This study concerns a GAF domain-containing protein from Alteromonadaceae. GAF domains are a widespread family, and many of them sense small molecules. The binder was an antibody Fv, with its heavy chain written HC and its light chain LC. Numbering runs sequentially along each chain as shown, so it doesn't follow the usual antibody schemes. Binder residues carry a chain label below, and residues without one belong to the target.

Target sequence: MEVGIKFPDFPKNETDRLLALYKLDILDTAPEARFDYITKKVKKYFDVSYVLVTIIDKERQWFKSCQGIELSETSRDISFCGHAINYNNIFYVPNALADERFFDNPLVLNEPYVRFYAGVPLIIFGEYAIGTLCLIDDQPRVLSDADLDMLQEFANMVIFEIEQREVERAKHP

Starting design, heavy then light chain: VH: EVQLVESGGGLIQPGGSLRLSCAASGLDLEFYLMHWVRQAPGKGLEWVSVLINEDIGYYADSVKGRFTISRNNSKNTLYLQMNSLRAEDTAIYYCARLFTTNIASWGQGTLVTVSS VL: DIQMTQSPSSVSASVGDRVTITCRASQGIYDRLAWYQQKPGKAPQLLIYAASNLASGVPPRFSGSGSGTDFTLTITSLQPEDFASYYCQQGKLLRSVTFGGGTKVEIK

Modelled complex:
């Protein structure tokens, strides 16, 4: 019985966002070096427990790239990234236990006991936030302005790789 | 404080080769997309190359097949190997961290003159 | 490749003037456009990123606007240190960067 969980709002463009996501044909695909190379560098740079490239589907959060955890997906309703895709900027929770939205979230109360989250929405084609590049830790963390800038730059690399992947797919149907 | 210092430029005859170096301090090149950009005397900026995923370089059509970008992470140094040089390759060559966000870094450049 | 057409190629202006420089992309690049200032004998310096955001330390007399294909750099009250060349750069393509042809702002 889940009570008091704050579910993510849907973006205003949810229907078109999902269409753009599905055109990428990226869900349920095998890991790719172009994303894993980035998530490995990100984990090395920030030294956090988990680094993920997440995709927010209609009802699930699916993981295109994972460092530090071996999961393929979760429910969208309990995800931090489901909230993050509603922002244009980094979604940053330095301590989930101190956050009104998340203190009673299942991922905070149970394994992996999330305490820190920072997620950058992956806004493709300049319009559609299909998921995030995110940092997760089981301890609270504070990021400097330089850290936030660097996380955004890594996210831009992920965005560019997604868009280049689509260009390559269009050439080789 | 970020510093990028290019070296290895000079006077060379057409058909010759040079290797440019860009030594970095204040940032670790491993984590950044690094570019070469050139500027012929009195002319505009021309993109030359980018190093992607440490093993993969991309090049402007004007230099493709003649130039090779690479990096040595332990020396924190970016390279541009330039072969089969032509007069039109005469330019100041900059190494650069180019951004779509809020920070870009440029070296001061090294002059390459390709002349008989 | 994405062509960047920048105009005018030069502007002759006085201190205090308003200067407008335009850049047009051959295809949509969203807001992924940067503006650089370059003084003679110096490397370029970032002025504007993501079409409209001032880089750190850039005076507020500089502003950028636009999205899609049409972009504008505006200097609202030209100062002596603003006499320089200005370049736009598209940032949509990771593997193929292009610059506008440049605009030289000269003292009248």
């Amino acid at each position: 019985m889940e009570v008091g969980i704050k579910f993510p709002d849907f973006p205003k463009n949810e229907t078109d966002r999902l269409l753009a996501l599905y055109k990428l044909d990226i869900l349920d695909t095998a890991p790719e070096a172009r994303f894993d190379y980035i998530t490995k560098k990100v984990k090395k740079y920030f030294d956090v427990s988990y680094v993920l490239v997440t995709i927010i589907d209609k009802e699930r959060q699916w993981f295109k790239s994972c460092q530090g955890i071996e999961l393929s997906e979760t429910s969208r309703d309990i995800s931090f990234c489901g909230h993050a895709i509603n922002y244009n900027n980094i979604f940053y929770v330095p301590n989930a236990l101190a956050d009104e939205r998340f203190f009673d979230n299942p991922l905070v109360l149970n394994e992996p006991y999330v305490r820190f989250y920072a997620g950058v929405p992956l806004i493709i084609f300049g319009e559609y936030a299909i998921g995030t590049l995110c940092l997760i830790d089981d301890q609270p963390r504070v990021l400097s302005d330089a850290d936030l800038d660097m996380l955004q730059e890594f996210a831009n690399m992920v965005i560019f790789e997604i868009e280049q992947r689509e260009v390559e797919r269009a050439k080789h149907p | 404080e970020v510093q990028l210092v290019e070296s290895g430029g000079g006077l060379i005859q057409p058909g010759g080769s040079l290797r440019l170096s860009c030594a970095a301090s204040g940032l670790d090149l491993e984590f950044y997309l690094m570019h070469w950009v050139r500027q012929a005397p009195g002319k505009g900026l021309e993109w030359v190359s980018v190093l992607i995923n440490e093993d993969i370089g991309y090049y402007a059509d004007s230099v493709k097949g003649r130039f090779t970008i690479s990096r040595n992470n332990s020396k924190n140094t970016l390279y541009l190997q330039m072969n089969s040089l032509r007069a039109e390759d005469t330019a100041i060559y900059y190494c650069a961290r180019l951004f779509t966000t809020n920070i870009a870094s440029w070296g001061q450049g090294t002059l390459v003159t390709v002349s008989s | 490749d994405i062509q960047m057409t920048q105009s005018p190629s030069s502007v002759s202006a006085s201190v205090g003037d308003r200067v407008t420089i335009t850049c047009r992309a051959s295809q949509g690049i969203y807001d992924r456009l940067a503006w650089y200032q370059q003084k003679p004998g110096k490397a370029p310096q970032l002025l504007i990123y993501a079409a409209s955001n001032l880089a750190s330390g850039v005076p507020p007399r500089f502003s950028g606007s636009g999205s899609g294909t049409d972009f504008t750099l505006t200097i609202t009250s030209l100062q002596p240190e603003d006499f320089a060349s200005y370049y736009c750069q598209q940032g949509k393509l990771l593997r193929s960067v292009t610059f506008g042809g440049g605009t030289k702002v000269e003292i009248k």

The starting design was modelled against the target's helices, with one light-chain contact on a nearby loop. HC Glu30, in the first heavy-chain loop, formed a salt bridge with Lys44, and HC Glu54, in the second, formed one with Lys41. Between them, HC Phe31 packed against Lys44, Tyr45 and Phe154. HC Tyr32 met Met150, HC Leu33 met Met157, and the third loop placed HC Phe99 against Glu153 and HC Thr100 within hydrogen-bonding reach of Asn156. On the light-chain side, LC Tyr30 covered Phe125 and Gly126, LC Arg32 and LC Leu94 packed on Phe160, and LC Arg32 and LC Arg95 paired with Glu163 and Glu161. The structures and the outcomes alike are model predictions, and none has been tested by experiment.

Trial 1 made the LC mutation Y30I. The tyrosine, in the first light-chain loop, packed on Phe125 and Gly126. Once Y30I was made, the binder was predicted to grip the target far more loosely than the incumbent did, so the tyrosine stayed. The model could not place the isoleucine reliably. Isoleucine is greasy but has no aromatic ring to set against Phe125, which may be part of the loss.

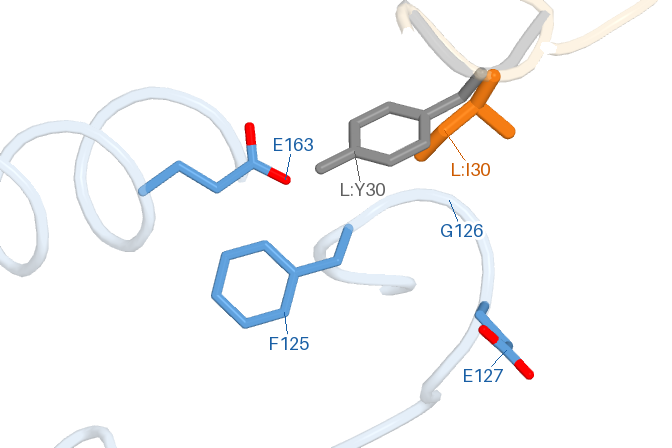
LC Y30I laid onto the earlier design's pose, with the old side chain gray, the new one orange, and target residues Phe125, Gly126, Glu127 and Glu163 blue. In every panel, a dashed line is a polar contact in that particular model; the description keeps to bonds found in a majority of the models.

Trial 2 combined HC F31D + HC N53L + LC R32M. HC Phe31 packed on Lys44, Tyr45 and Phe154, HC Asn53 packed on Tyr37, and LC Arg32 packed on Phe160 while pairing with Glu163. The triple variant was predicted to engage the target far less strongly than the incumbent did, and none of the three was kept. No dependable pose emerged, so the loss can't be assigned to any one mutation. Two plausible contributors are the lost aromatic ring at HC 31 and the lost positive charge at LC 32.

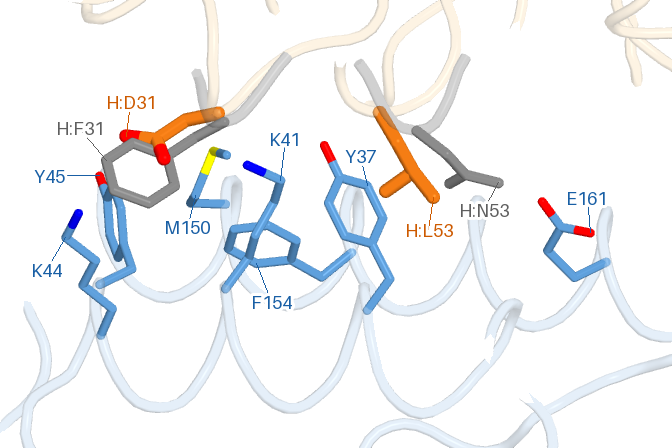
HC F31D and HC N53L laid onto the earlier design's pose, near target residues Tyr37, Lys41, Lys44, Tyr45, Met150, Phe154 and Glu161.

Trial 3 made LC R32L alone. The arginine still packed on Phe160 and formed its salt bridge with Glu163. R32L appeared, in the model, to impair binding to the target severely, and the arginine was retained. The leucine had no trustworthy placement. It could in principle pack on Phe160, but it has no charge to offer Glu163, which probably matters here.

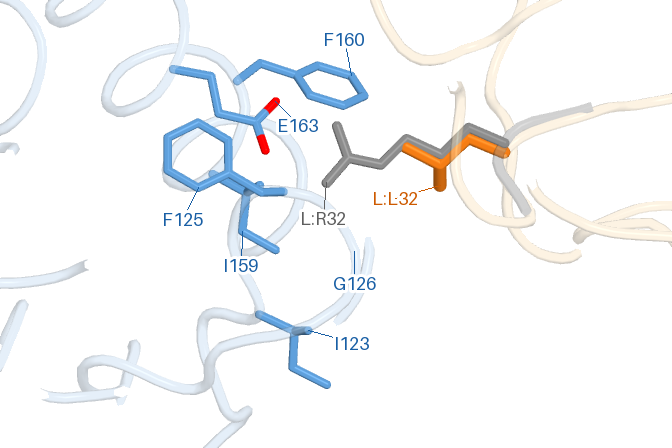
LC R32L laid onto the earlier design's pose, near target residues Ile123, Phe125, Gly126, Ile159, Phe160 and Glu163.

Trial 4 made HC F99L, in the third heavy-chain loop, where the phenylalanine packed on Glu153. Once F99L was made, the binder was predicted to grip the target more tightly than the incumbent did, and HC Leu99 was carried forward. The leucine packed on the same glutamate. The listed contact was unchanged, so it doesn't explain the gain; it shows only that an aromatic ring was not needed here.

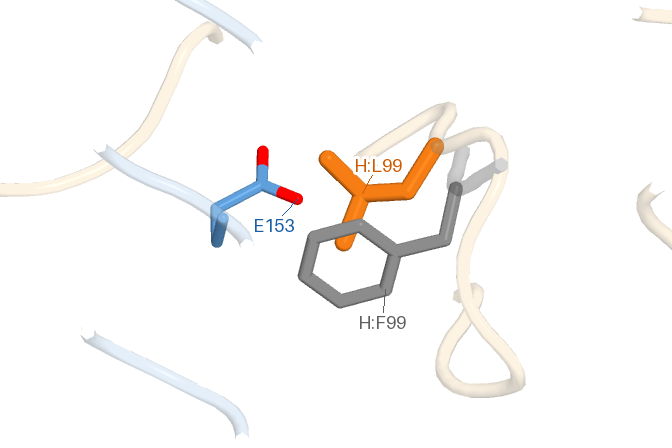
HC F99L beside target residue Glu153.

Trial 5 made LC R32M, now alone and on the Leu99 background. The arginine's partners were again Phe160 and Glu163. The R32M variant was predicted to engage the target far less strongly than the incumbent did, and the arginine stayed. Again the model gave no reliable pose. Methionine is long and flexible but uncharged, so the result fits the inference drawn from leucine: at this stage, greasy bulk did not replace the positive charge.

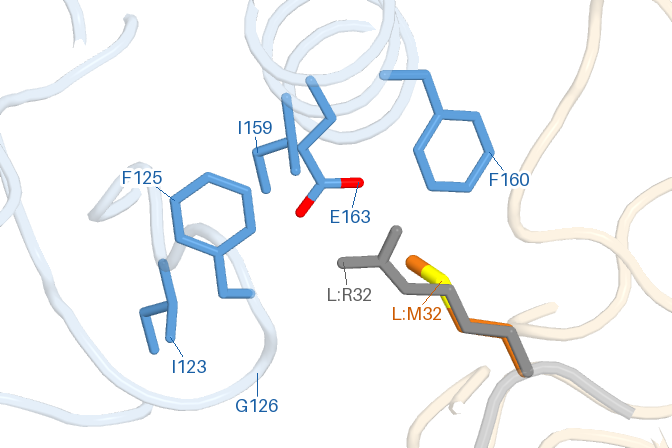
LC R32M laid onto the earlier design's pose, near target residues Ile123, Phe125, Gly126, Ile159, Phe160 and Glu163.

Trial 6 made HC F31E, replacing the phenylalanine that packed on Lys44, Tyr45 and Phe154. With lysines so close, an acid might look attractive. F31E nevertheless appeared, by prediction, to impair binding to the target severely, and HC Phe31 was kept. The glutamate's position was unresolved. A likely reason is that a charged side chain can't replace an aromatic ring against Tyr45 and Phe154, whatever it might offer the lysines.

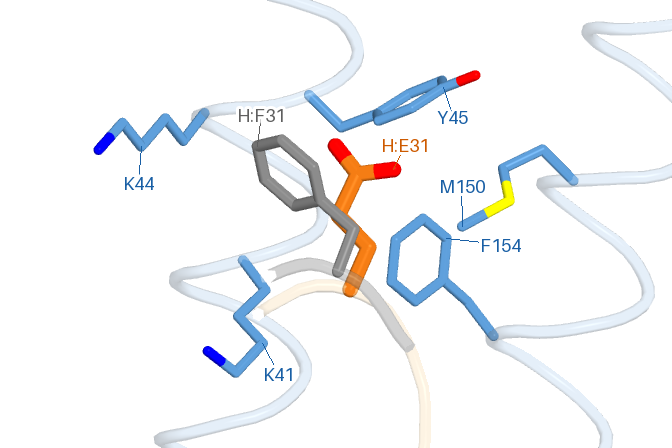
HC F31E laid onto the earlier design's pose, near target residues Lys41, Lys44, Tyr45, Met150 and Phe154.

Trial 7 combined HC L99N + LC R32G + LC R95K. HC Leu99 packed on Glu153, and LC Arg32 on Phe160 with a salt bridge to Glu163. LC Arg95, in the third light-chain loop, paired with Glu161 and Glu168 and packed on Gln164, despite lying near the like-charged Arg34. Once all three were made, the binder was predicted to grip the target far more loosely than the incumbent did, and all were dropped. No firm pose was available. Glycine removes the whole side chain at LC 32, a probable contributor, but the trial doesn't separate the three effects.

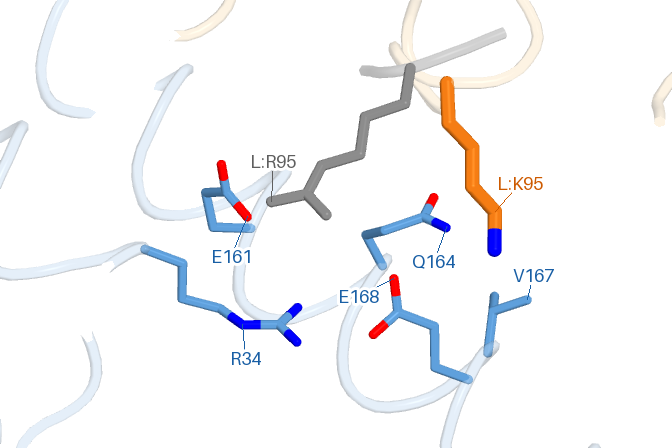
LC R95K laid onto the earlier design's pose, near target residues Arg34, Glu161, Gln164, Val167 and Glu168.

Trial 8 made HC L33N, replacing a leucine that packed on Met157. The L33N variant was predicted to engage the target more strongly than the incumbent did, and HC Asn33 was carried forward. The asparagine itself made only glancing contact with Lys41 and Met157. Elsewhere, HC Thr100 gained a hydrogen bond to Asn156 and LC Arg95 came to pack on Phe160, while LC Arg32 gave up its packing there. The gain may therefore reflect small readjustments around the site more than any strong contact by Asn33.

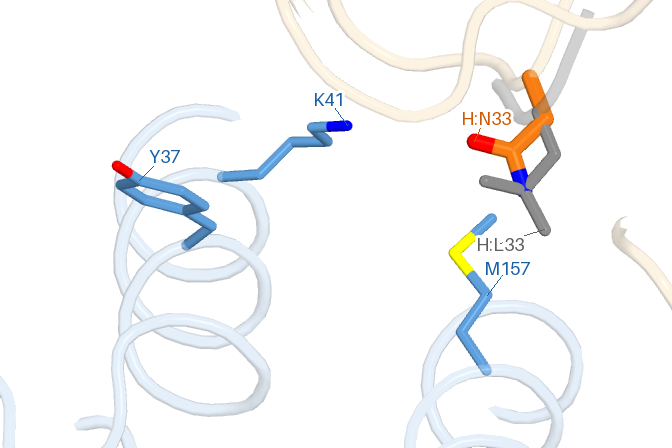
HC L33N near target residues Tyr37, Lys41 and Met157.

Trial 9 made HC I52G, in the second heavy-chain loop, where the isoleucine only grazed Lys41. I52G appeared, in the model, to impair binding to the target severely, and the isoleucine remained. No sound pose was found. So slight a contact can't account for so large a loss. Glycine gives the backbone more freedom, so a less well-held loop is one possible cause.

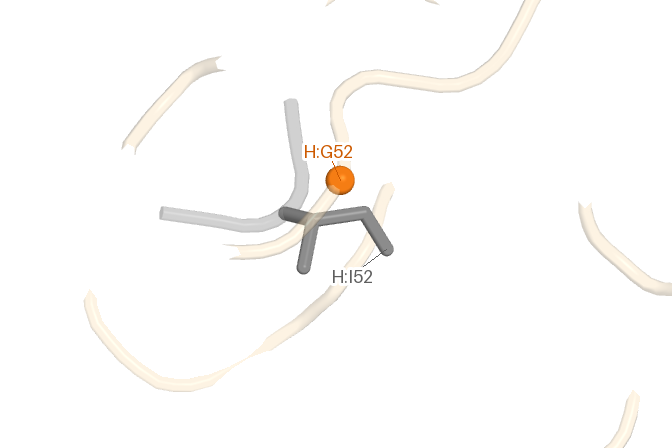
HC I52G, with no target residue close enough to be drawn.

Trial 10 made HC E54D. In the incumbent this glutamate no longer held a steady contact with the target, although it had paired with Lys41 in the starting design. Once E54D was made, the binder was predicted to grip the target about as tightly as the incumbent did, which stayed unchanged. The aspartate had no steady partner either, so shortening the acid had little to disturb.

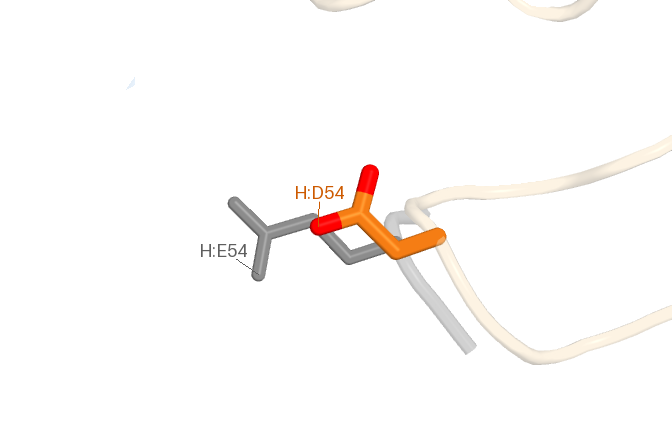
HC E54D, with no target residue close enough to be drawn.

Trial 11 combined HC T100A + HC N102V + LC L94I. HC Thr100 formed a hydrogen bond with Asn156, HC Asn102 just reached Asp149, and LC Leu94 packed on Phe160. The triple variant was predicted to engage the target about as strongly as the incumbent did, and it was not adopted. Contacts were exchanged: HC Val102 packed on Asp149, and LC Ile94 reached Phe160, Glu161 and Gln164, while HC Ala100 lost the hydrogen bond and HC Leu99 its packing on Glu153. These gains and losses may have offset one another.

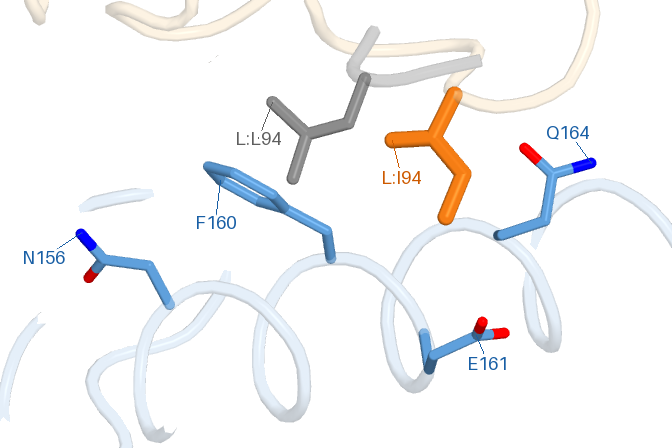
LC L94I near target residues Asn156, Phe160, Glu161 and Gln164.

Trial 12 combined HC I56E + HC I103G + LC L93N. HC Ile56 had no steady target contact, HC Ile103 lay at the edge of Asp149, and LC Leu93 at the edge of Phe160. The combination appeared, by prediction, to improve binding to the target, and all three mutations were carried forward. HC Glu56 and HC Gly103 made no steady contact, and LC Asn93 stayed at the margin of Phe160. LC Leu94 newly packed on Met157. The direct contacts do not explain the improvement, nor show which mutation mattered.

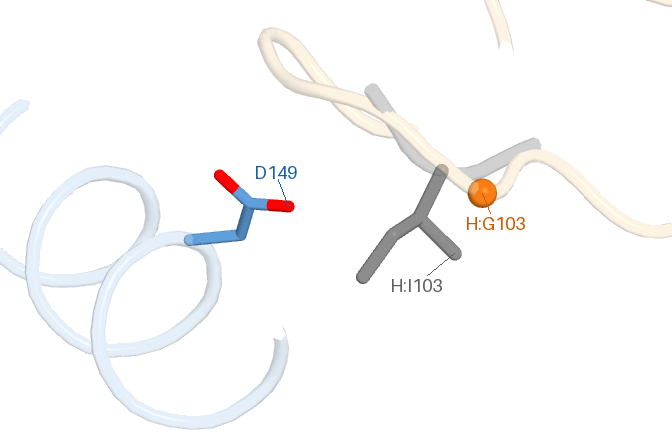
HC I103G near target residue Asp149.

Trial 13 made HC E54Q, at the same contact-free glutamate. Once E54Q was made, the binder was predicted to grip the target about as tightly as the incumbent did, and the glutamate stayed. The glutamine found no steady partner, though HC Phe31 now packed on Phe154. Removing the charge cost little, as expected if it was not being used.

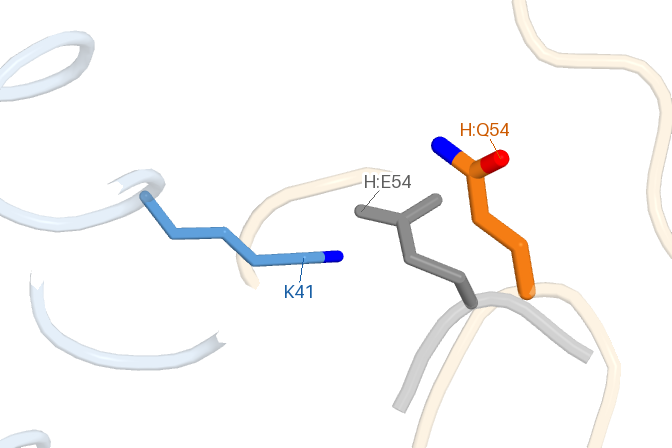
HC E54Q near target residue Lys41.

Trial 14 combined HC L99N + LC R32E + LC L94Y. HC Leu99 packed on Glu153, LC Leu94 on Met157 and Phe160, and LC Arg32 now merely skirted Ile159. The triple variant was predicted to engage the target about as strongly as the incumbent did, which was retained. HC Asn99 still packed on Glu153, LC Glu32 packed on Asn156, and LC Tyr94 kept both of leucine's partners while adding a hydrogen bond to Glu161. Against that, HC Phe31 lost its packing on Lys41 and HC Thr100 its backbone hydrogen bond to Glu153, so the changes may have balanced.

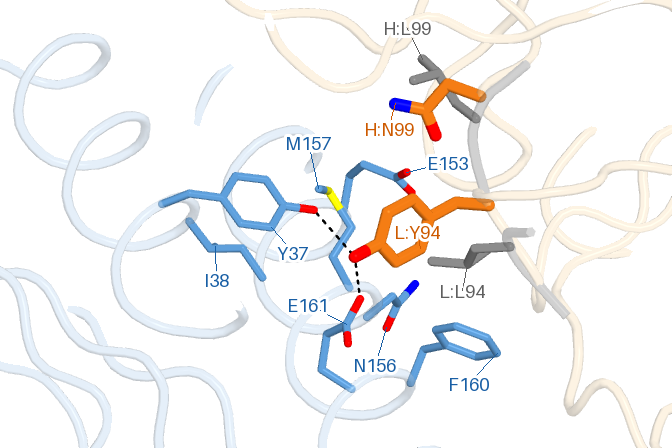
LC L94Y and HC L99N near target residues Tyr37, Ile38, Glu153, Asn156, Met157, Phe160 and Glu161.

Trial 15 combined HC F31D + LC N93S + LC R95K. HC Phe31 packed on Lys41, Lys44 and Tyr45, LC Asn93 brushed Phe160, and LC Arg95 packed on Phe160 while pairing with Glu161 and Glu168. The combination appeared, in the model, to impair binding to the target severely, and nothing was kept. The binder shifted to a different pose, with the backbone of HC Asp31 bonded to Arg115, LC Ser93 bonded to Glu100 and LC Lys95 barely in contact with Glu100. Losing the aromatic ring at HC 31 probably contributed, but its share can't be isolated.

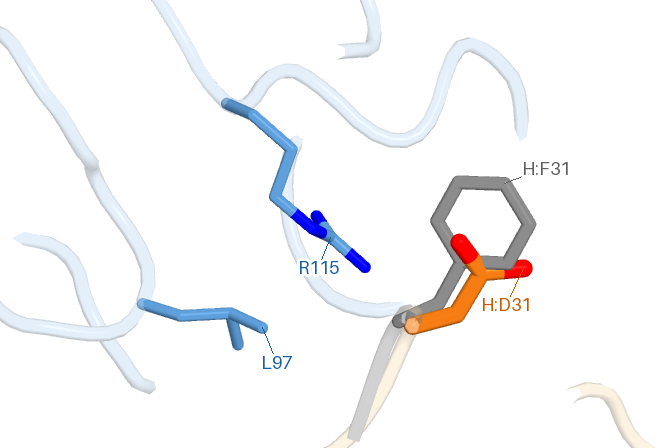
HC F31D, with the old binder laid onto the new pose, near target residues Leu97 and Arg115.

Trial 16 combined HC E30L + HC Y32G + HC N33Y. HC Glu30 packed on Lys44 and formed a salt bridge with it, HC Tyr32 packed on Met150, and HC Asn33 lightly touched Met157. Once the three were made, the binder was predicted to grip the target far more loosely than the incumbent did, and the incumbent stood. HC Leu30 still packed on Lys44 but had no charge to pair with it, and HC Gly32 lost Met150. HC Tyr33 did pack on Met157, which evidently did not compensate. The two losses are plausible causes, though the trial doesn't rank them.

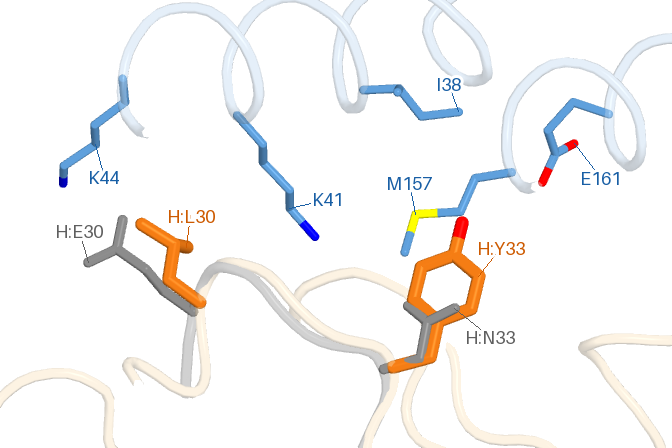
HC E30L and HC N33Y near target residues Ile38, Lys41, Lys44, Met157 and Glu161.

Trial 17 made HC Y32W, replacing the tyrosine that packed on Met150. The Y32W variant was predicted to engage the target about as strongly as the incumbent did, so the tyrosine stayed. The larger tryptophan packed on Tyr45, Met150, Glu153, Phe154 and Met157. Why this wider contact brought no predicted gain is not clear from the contacts.

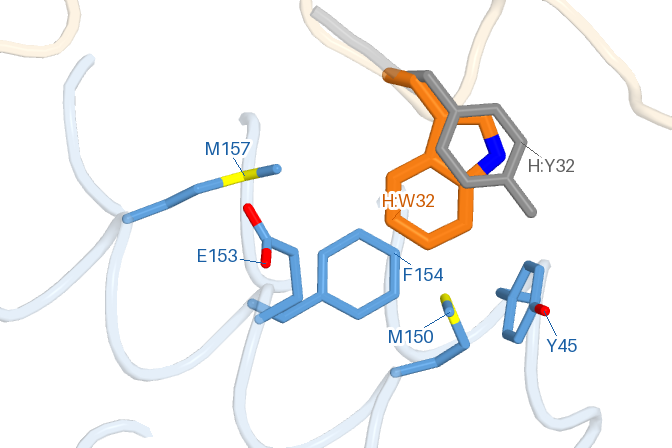
HC Y32W near target residues Tyr45, Met150, Glu153, Phe154 and Met157.

The overall best was therefore the design from trial 12, which carried HC F99L, L33N, I56E and I103G together with LC L93N. It was predicted to bind far better than the starting design.

Final design, heavy then light chain: VH: EVQLVESGGGLIQPGGSLRLSCAASGLDLEFYNMHWVRQAPGKGLEWVSVLINEDEGYYADSVKGRFTISRNNSKNTLYLQMNSLRAEDTAIYYCARLLTTNGASWGQGTLVTVSS VL: DIQMTQSPSSVSASVGDRVTITCRASQGIYDRLAWYQQKPGKAPQLLIYAASNLASGVPPRFSGSGSGTDFTLTITSLQPEDFASYYCQQGKNLRSVTFGGGTKVEIK

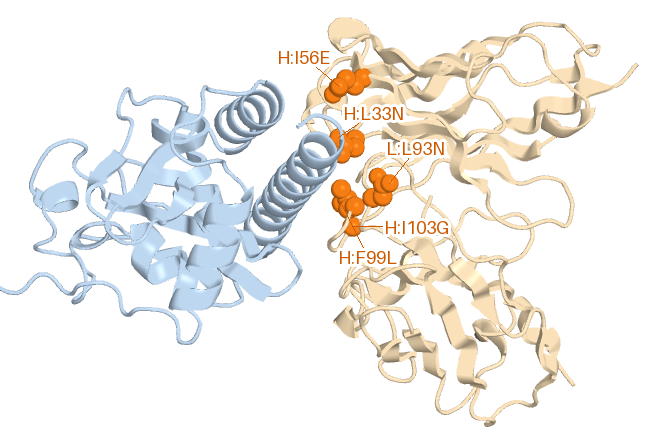
The whole final complex, with the target pale blue, the binder pale orange, and the side chains that differ from the start shown as orange spheres.

Taken together, the predictions favor a binder that presents aromatic rings to the target's greasy patches and places charges only where they find partners. At HC 31 they favor phenylalanine, set among Lys41, Lys44 and Tyr45. Glutamate alone failed there, as did both combinations containing aspartate, so nearby lysines are not sufficient reason to introduce an acid. The neighbouring HC Glu30 is the acid that pairs with Lys44, and it seems worth keeping, although its replacement was tried only in company. At HC 32 an aromatic residue facing Met150 is favored: tyrosine and tryptophan were predicted to be equivalent, while glycine appeared only in a failed combination.

On the light chain, the predictions favor tyrosine at position 30, against Phe125 and Gly126, and advise against isoleucine. LC Arg95 suits the acidic pair Glu161 and Glu168. Both combinations that changed it to lysine fared badly, but neither isolates that mutation. LC 94 appears more tolerant, since leucine, isoleucine and tyrosine all packed on Phe160, the latter two tested only within combinations. LC Arg32 teaches that context matters: leucine and methionine failed while the arginine was paired with Glu163, yet glutamate was tolerated within a combination once that pairing had gone.

In the third heavy-chain loop, leucine is favored over phenylalanine at HC 99 beside Glu153, and the threonines at HC 100 and 101 supply hydrogen bonds to that glutamate, with HC Thr100 also reaching Asn156. Asparagine is favored over leucine at HC 33, despite its slight contact. HC 54 tolerated aspartate and glutamine, so it offers little leverage. Glycine at HC 52 is best avoided, a reminder that a residue with hardly any target contact can still matter to the predicted complex.